# Nanobody mutations against Cupin

The target is Cupin: MAKCRVFAIDQGLKTVVEDGLYTKHLFGTNVSVSVVKFVAPKGPEIPAKAHHHGEEISLQIIGGCNVIEGPGLGDPEDPVTDMAPNMALVIPGGLSHYGENFMGPEGASMRLNVVTPPRAEFGPEDGAPYYPLKNRDDAA

The starting nanobody, numbered sequentially like the target: QVQLVESGGGLVQPGGRLRLSCAASGFTYTIRGMQWYRQSPGTERELVAAIRLSSDITDYGDSVKGRFTISRDNAKTTVYLEMNSLKPEDTATYYCSAIARNISYWGRGTQVTVSS

Co-folded model of the target and the binder:
Amino acid sequence: MAKCRVFAIDQGLKTVVEDGLYTKHLFGTNVSVSVVKFVAPKGPEIPAKAHHHGEEISLQIIGGCNVIEGPGLGDPEDPVTDMAPNMALVIPGGLSHYGENFMGPEGASMRLNVVTPPRAEFGPEDGAPYYPLKNRDDAA
Amino acid sequence: QVQLVESGGGLVQPGGRLRLSCAASGFTYTIRGMQWYRQSPGTERELVAAIRLSSDITDYGDSVKGRFTISRDNAKTTVYLEMNSLKPEDTATYYCSAIARNISYWGRGTQVTVSS
């Protein structure tokens, strides 16, 4: 039968980019939760990649993030939401967005992203990489 | 050509003050944050202060809180670090960093030495 599952957000993260990006995903029936942790030195160098999905609630835990709405082309007119620890952001489903991460004194920027419907590409057994592993030139 | 140019470093006695500047030029994407890091020989770079240029949200390393202040000019192309009550452990090379499209850019650094 169904039971509660406990999830330690800063333990057992999967390496996506060594010295840069670590993630962990938890799946419920109707939502998924992704822990996304950027760390120095490579974390700030992970290229911006605009994406969209179902509705998201993003909680900033450590460090900061500017969440930018738009296609990721650096347009100064794109709307920006500044996230700091203890803030939560609701991102409407289908809205294209990306983040610029700011390392806190802990050397990291970490968020919990709750998304519905669940992000199937990060399934328990066969998840795909969350971000490109290459620099900006490879991401173009 | 992207450039970050630090200035204002030098030799100062304990308890003294310094003001560092970092001028940014040549960026084709909006700079959304600028930071100061420092590094002493044999250590890793550590965050000293950060400012988010869209909102002026600031953050500081624990060892400098209350003594250092980060600020920026109206054009958002220069950031400053006001360093008060300087201590020998503040001796380091201070680096300016800017973030544009989740990519960090670094200056060459300026030396700060606190010694009697």

All structures and binding outcomes here are computed from models of the complex, not measured.

## I99->Q

Q: The binder's I99, in CDR3, packs against target F102. Does I99->Q confer improved predicted recognition over the starting design, our initial reference?

A: Yes, predicted recognition improves, and this variant becomes the reference. Q99 still meets target F102 and adds a hydrogen bond to the backbone of target N101. An amide able to both pack and bond probably suits this strand.

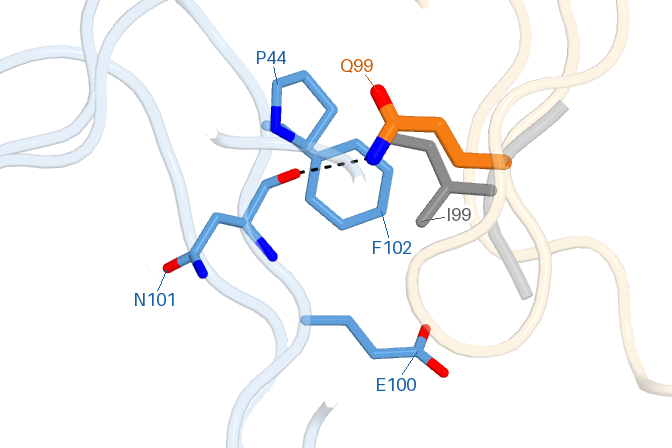
I99->Q near target N101 and F102, with the old side chain gray, the new one orange and target residues blue. Each close-up shows one of several predicted models, with close polar atoms joined by dashes; the text counts only contacts that most of the models share.

## R52->L

Q: In CDR2, binder R52 lies against target G64 and F102 and hydrogen-bonds to N66 and the backbones of C65 and M83. Should I expect R52->L to leave binding intact, or change it?

A: Expect a large change for the worse. The model finds no reliable placement for this variant, plausibly because leucine lacks arginine's reach and hydrogen-bond donors.

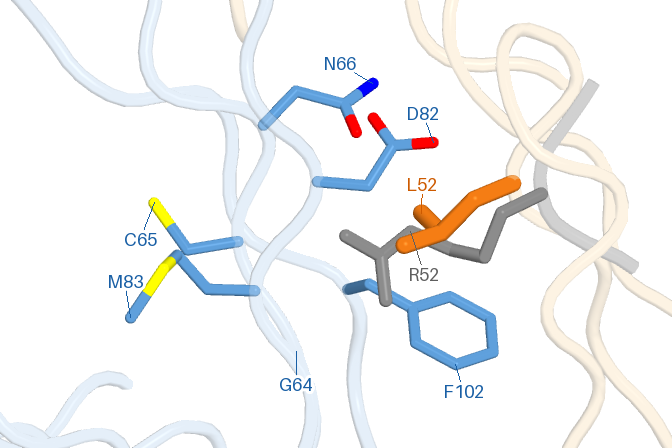
R52->L beside target G64, C65, N66, M83 and F102.

## N102->Y

Q: Binder N102, in CDR3, touches target A48 and E100 and hydrogen-bonds to the I46 backbone. Is the interaction likely to be reinforced by N102->Y?

A: Yes, it is likely reinforced, and the mutation is kept. Y102 spreads across target E45, I46, P47, A48 and E100 and bonds to the G99 backbone. The broad ring seems to cover this loop better than a small amide.

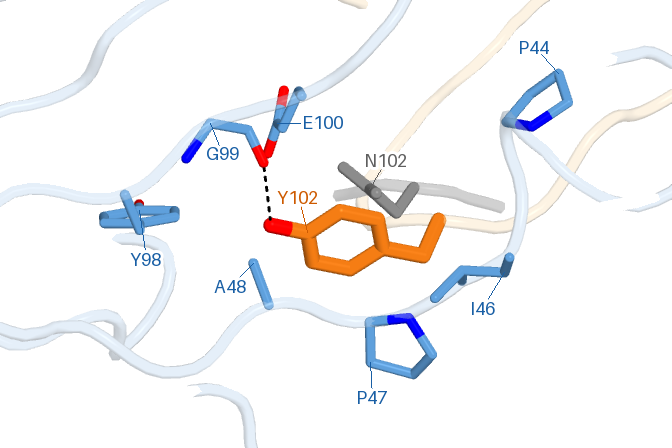
N102->Y among target I46, P47, A48, G99 and E100.

## S54->N and S104->I

Q: Binder S54, in CDR2, hydrogen-bonds to target N66 and D82, while binder S104, in CDR3, touches and hydrogen-bonds to target E45. True or false: the variant with S54->N and S104->I is predicted to bind less tightly than the reference.

A: False; it is predicted to bind more tightly, and both mutations carry forward. N54 rests against target V80 and D82, retaining a bond to D82, and I104 packs against target P44 and E45. Added packing may explain the gain, but neither mutation can be credited alone.

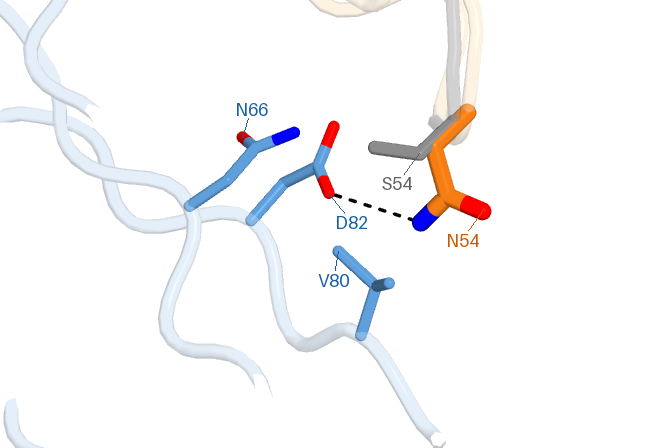
S54->N near target N66, V80 and D82.

## I104->A

Q: Binder I104 now leans on target P44 and E45. Does the I104->A variant retain less predicted affinity than the reference?

A: Yes, it is predicted to retain far less, and its position on the target becomes uncertain. A lone methyl group probably covers too little of the proline ring and glutamate's carbon chain.

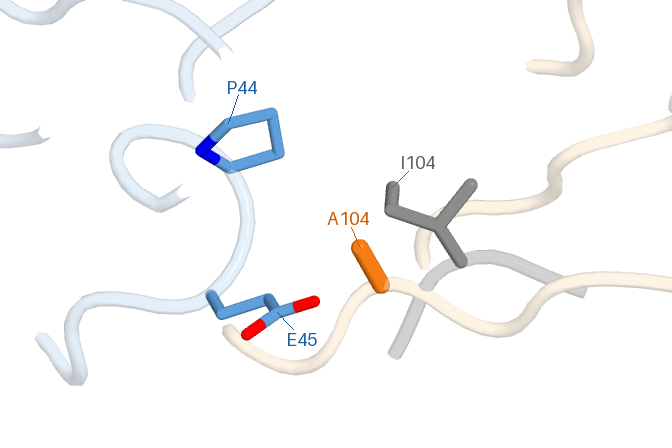
I104->A beside target P44 and E45.

## R52->Y

Q: Binder R52 still contacts target G64 and F102 and bonds to C65, N66 and M83. Does R52->Y confer improved predicted recognition?

A: No, predicted recognition worsens sharply. Y52 packs against target G64, D82 and F102, but one bond to the G64 backbone replaces arginine's network. Together with the leucine result, this suggests that packing cannot substitute for arginine's multiple donors.

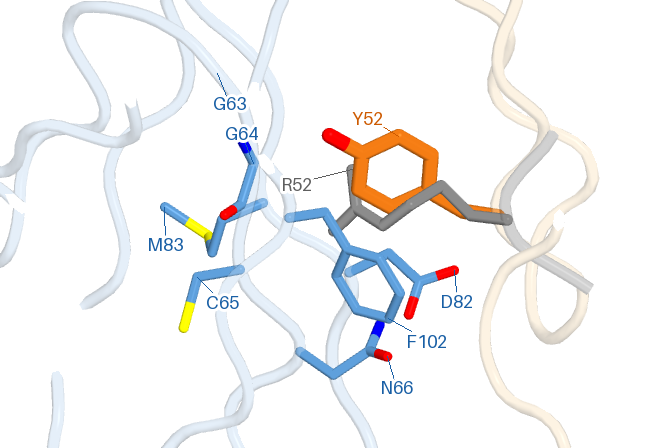
R52->Y among target G64, C65, N66, D82, M83 and F102.

## R101->L

Q: Binder R101, in CDR3, hydrogen-bonds to the backbone of target G72 and touches G74. Should I expect R101->L to leave binding intact, or change it?

A: Expect it to change, much for the worse. L101 makes a bond to target E100 through its own backbone but loses the glycine-rich loop. Holding that loop apparently takes a long, polar side chain.

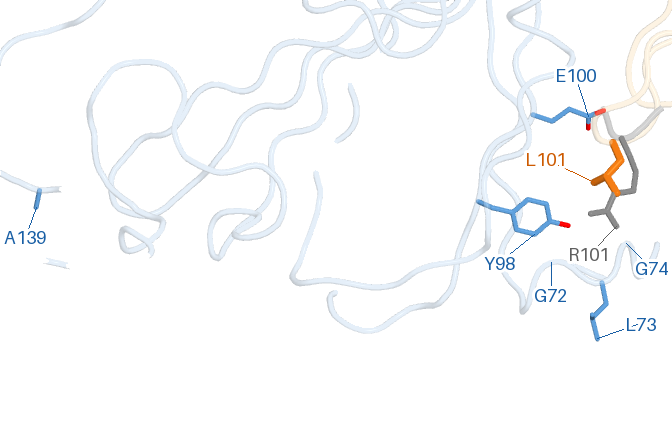
R101->L near target G72, G74 and E100.

## D59->N

Q: Binder D59, in CDR2, sits against target P105. Is the interaction likely to be reinforced by D59->N?

A: No, it is likely undermined, and badly. N59 only grazes target P105, and binder Y102 loses its bond to target G99. The lost charge may matter, but the contacts do not explain so large a drop.

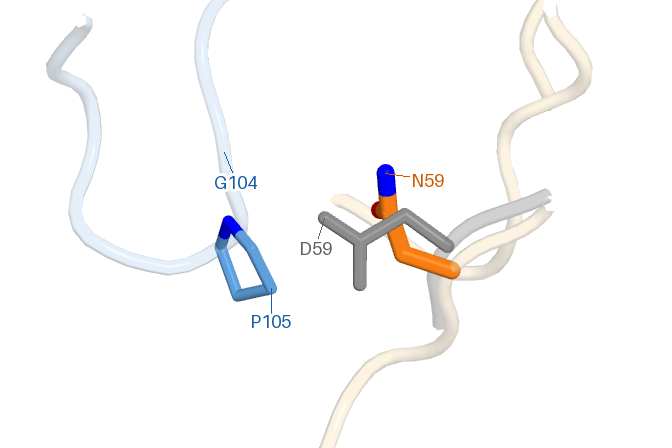
D59->N beside target G104 and P105.

## I57->R

Q: Binder I57, in CDR2, packs against target D82 and A84. True or false: the I57->R variant is predicted to bind less tightly than the reference.

A: True, it is predicted to bind less tightly. R57 still touches target A84, and both it and binder R52 form salt bridges with target D82. However, binder N54 loses contact with target V80, and binder S55 loses its backbone bond to D82. The extra charge may disturb an already well-fitted loop.

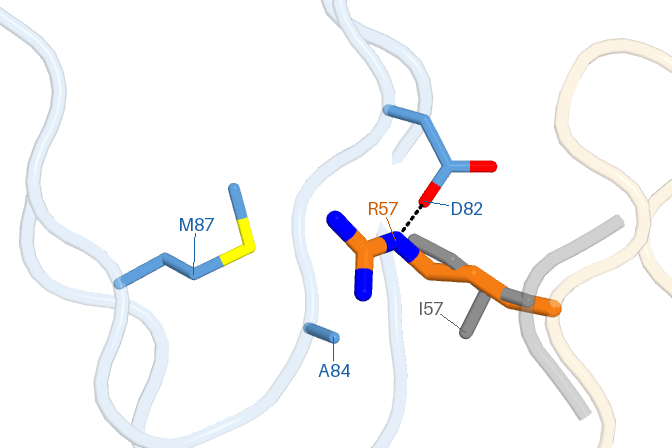
I57->R beside target D82 and A84.

## Y102->F

Q: Binder Y102 contacts target E45, I46, P47 and E100 and bonds to the G99 backbone. Does the Y102->F variant retain less predicted affinity than the reference?

A: No, it is predicted to hold more, and it becomes the reference. F102 packs against target P47, A48, Y98 and E100, and its backbone bonds to E100. The ring seems to be what counts, perhaps settling better without the hydroxyl.

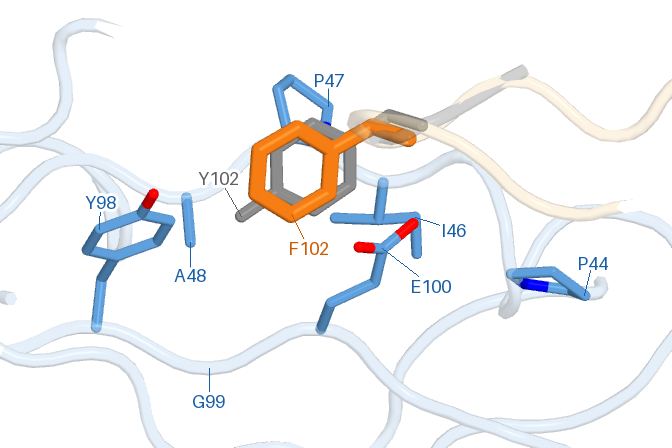
Y102->F among target I46, P47, A48, Y98, G99 and E100.

## Q99->P

Q: Binder Q99 touches target F102 and bonds to the backbone of target N101. Does Q99->P confer improved predicted recognition?

A: No, predicted recognition is far worse, and no convincing bound arrangement emerges. Proline cannot donate the hydrogen bond, and its rigid backbone may also distort CDR3.

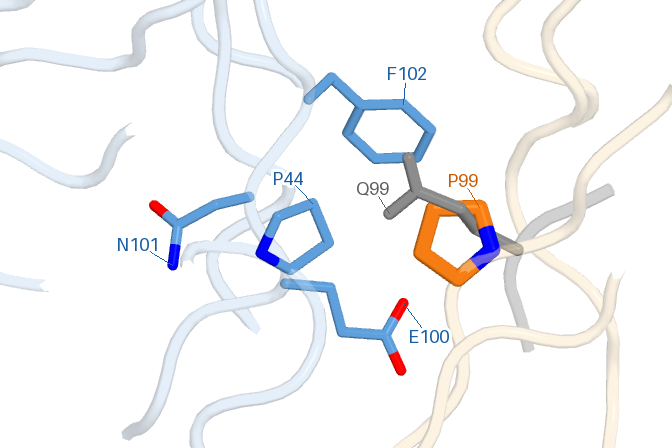
Q99->P near target N101 and F102.

## T30->A

Q: Binder T30, in CDR1, just brushes target P76. Should I expect T30->A to leave binding intact, or change it?

A: Expect it to leave binding roughly intact, so the reference keeps T30. A30 makes no consistent contact with the target, suggesting that this peripheral position contributes little.

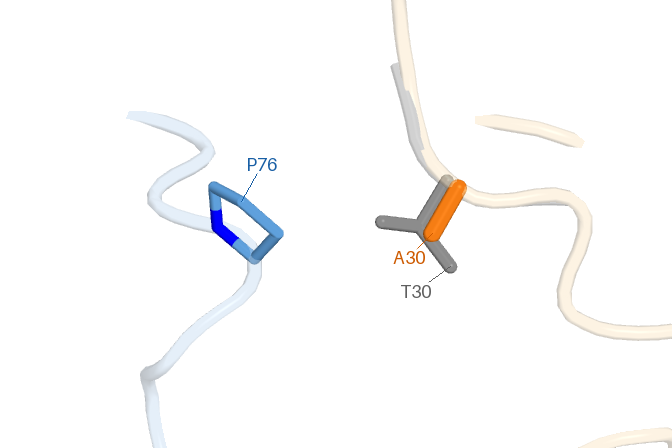
T30->A near target P76.

## Q99->V

Q: Binder Q99 still supplies its bond to target N101 and its packing against target F102. Is the interaction likely to be reinforced by Q99->V?

A: No, it is likely undermined. V99 loses both contacts and only skims target P44. Isoleucine, proline and valine all fare worse than glutamine here, which points to the value of its reach and polar tip.

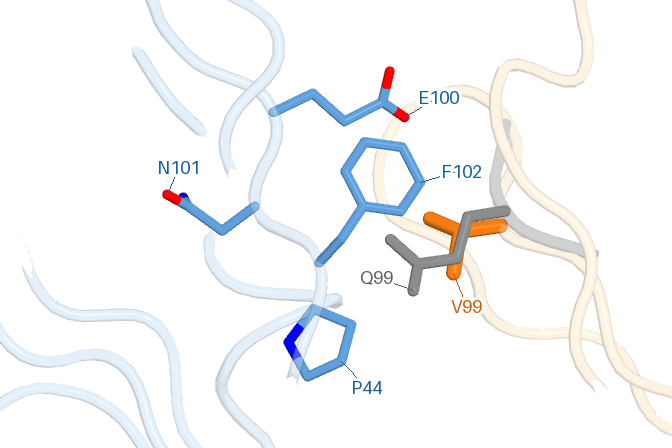
Q99->V near target P44, N101 and F102.

## F102->R

Q: Binder F102 nestles against target P47, A48, Y98 and E100. True or false: the F102->R variant is predicted to bind less tightly than the reference.

A: True, it is predicted to bind much less tightly. R102 touches only target E100, without a salt bridge, and neighboring binder R101 lets go of target G72 and L73. Despite the nearby acid, this patch appears to prefer an aromatic ring to a flexible cation.

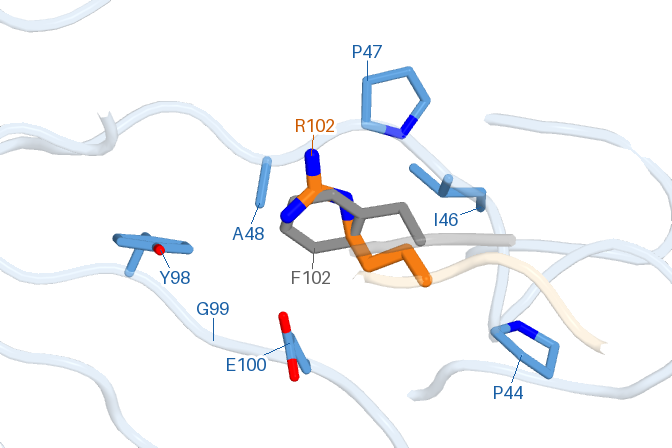
F102->R among target P47, A48, Y98 and E100.

## A100->H

Q: Binder A100, in CDR3, makes only marginal contact with target E100. Does the A100->H variant retain less predicted affinity than the reference?

A: Yes, it is predicted to retain far less. H100 finds no lasting partner on the target. Other binder contacts shift: R32 gains a salt bridge with target E100, while Y29, R52 and N54 each lose an interaction. The larger side chain may crowd the loops, though the contacts leave the cause unclear.

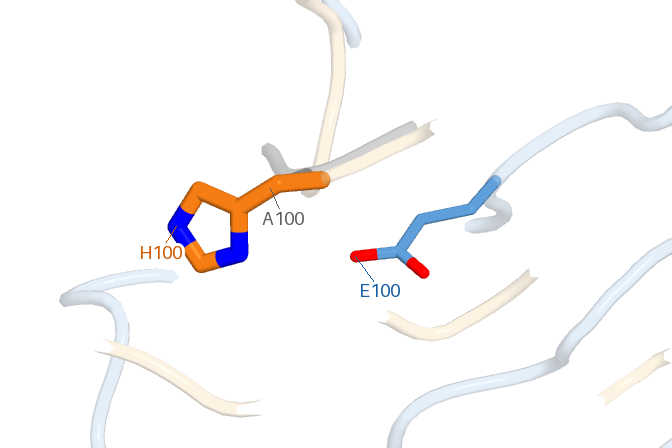
A100->H near target E100.

## What Cupin wants from a binder

The best design carries S54->N, I99->Q, N102->F and S104->I. It is predicted to bind far better than the start, with a confidently modeled interface.

Its sequence: QVQLVESGGGLVQPGGRLRLSCAASGFTYTIRGMQWYRQSPGTERELVAAIRLNSDITDYGDSVKGRFTISRDNAKTTVYLEMNSLKPEDTATYYCSAQARFIIYWGRGTQVTVSS

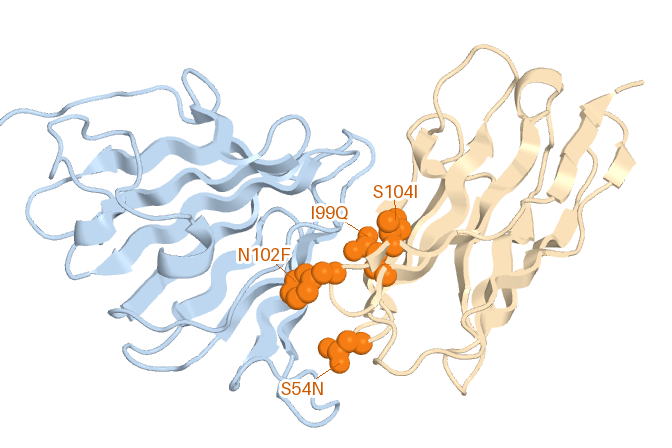
The whole final complex, with the target pale blue, the binder pale orange and side chains that differ from the start as orange spheres.

In CDR2, the predictions favor arginine at binder position 52, bonding to target C65, N66 and M83. Binder N54, S55 and I57 surround target D82, with isoleucine preferred to arginine at 57. Aspartate is favored over asparagine at 59, beside target P105.

In CDR3, they favor glutamine at 99 for the backbone of target N101, a small residue at 100, and arginine at 101 for the target's G72–G74 loop. Position 102 does best with an aromatic ring, especially phenylalanine, against target P47, A48 and Y98. Position 104 favors isoleucine's bulk over alanine near target E45.

The predictions argue against swapping these backbone-bonding side chains for nonpolar ones, enlarging A100, or introducing arginine at 57 or 102 simply because a target acid lies nearby.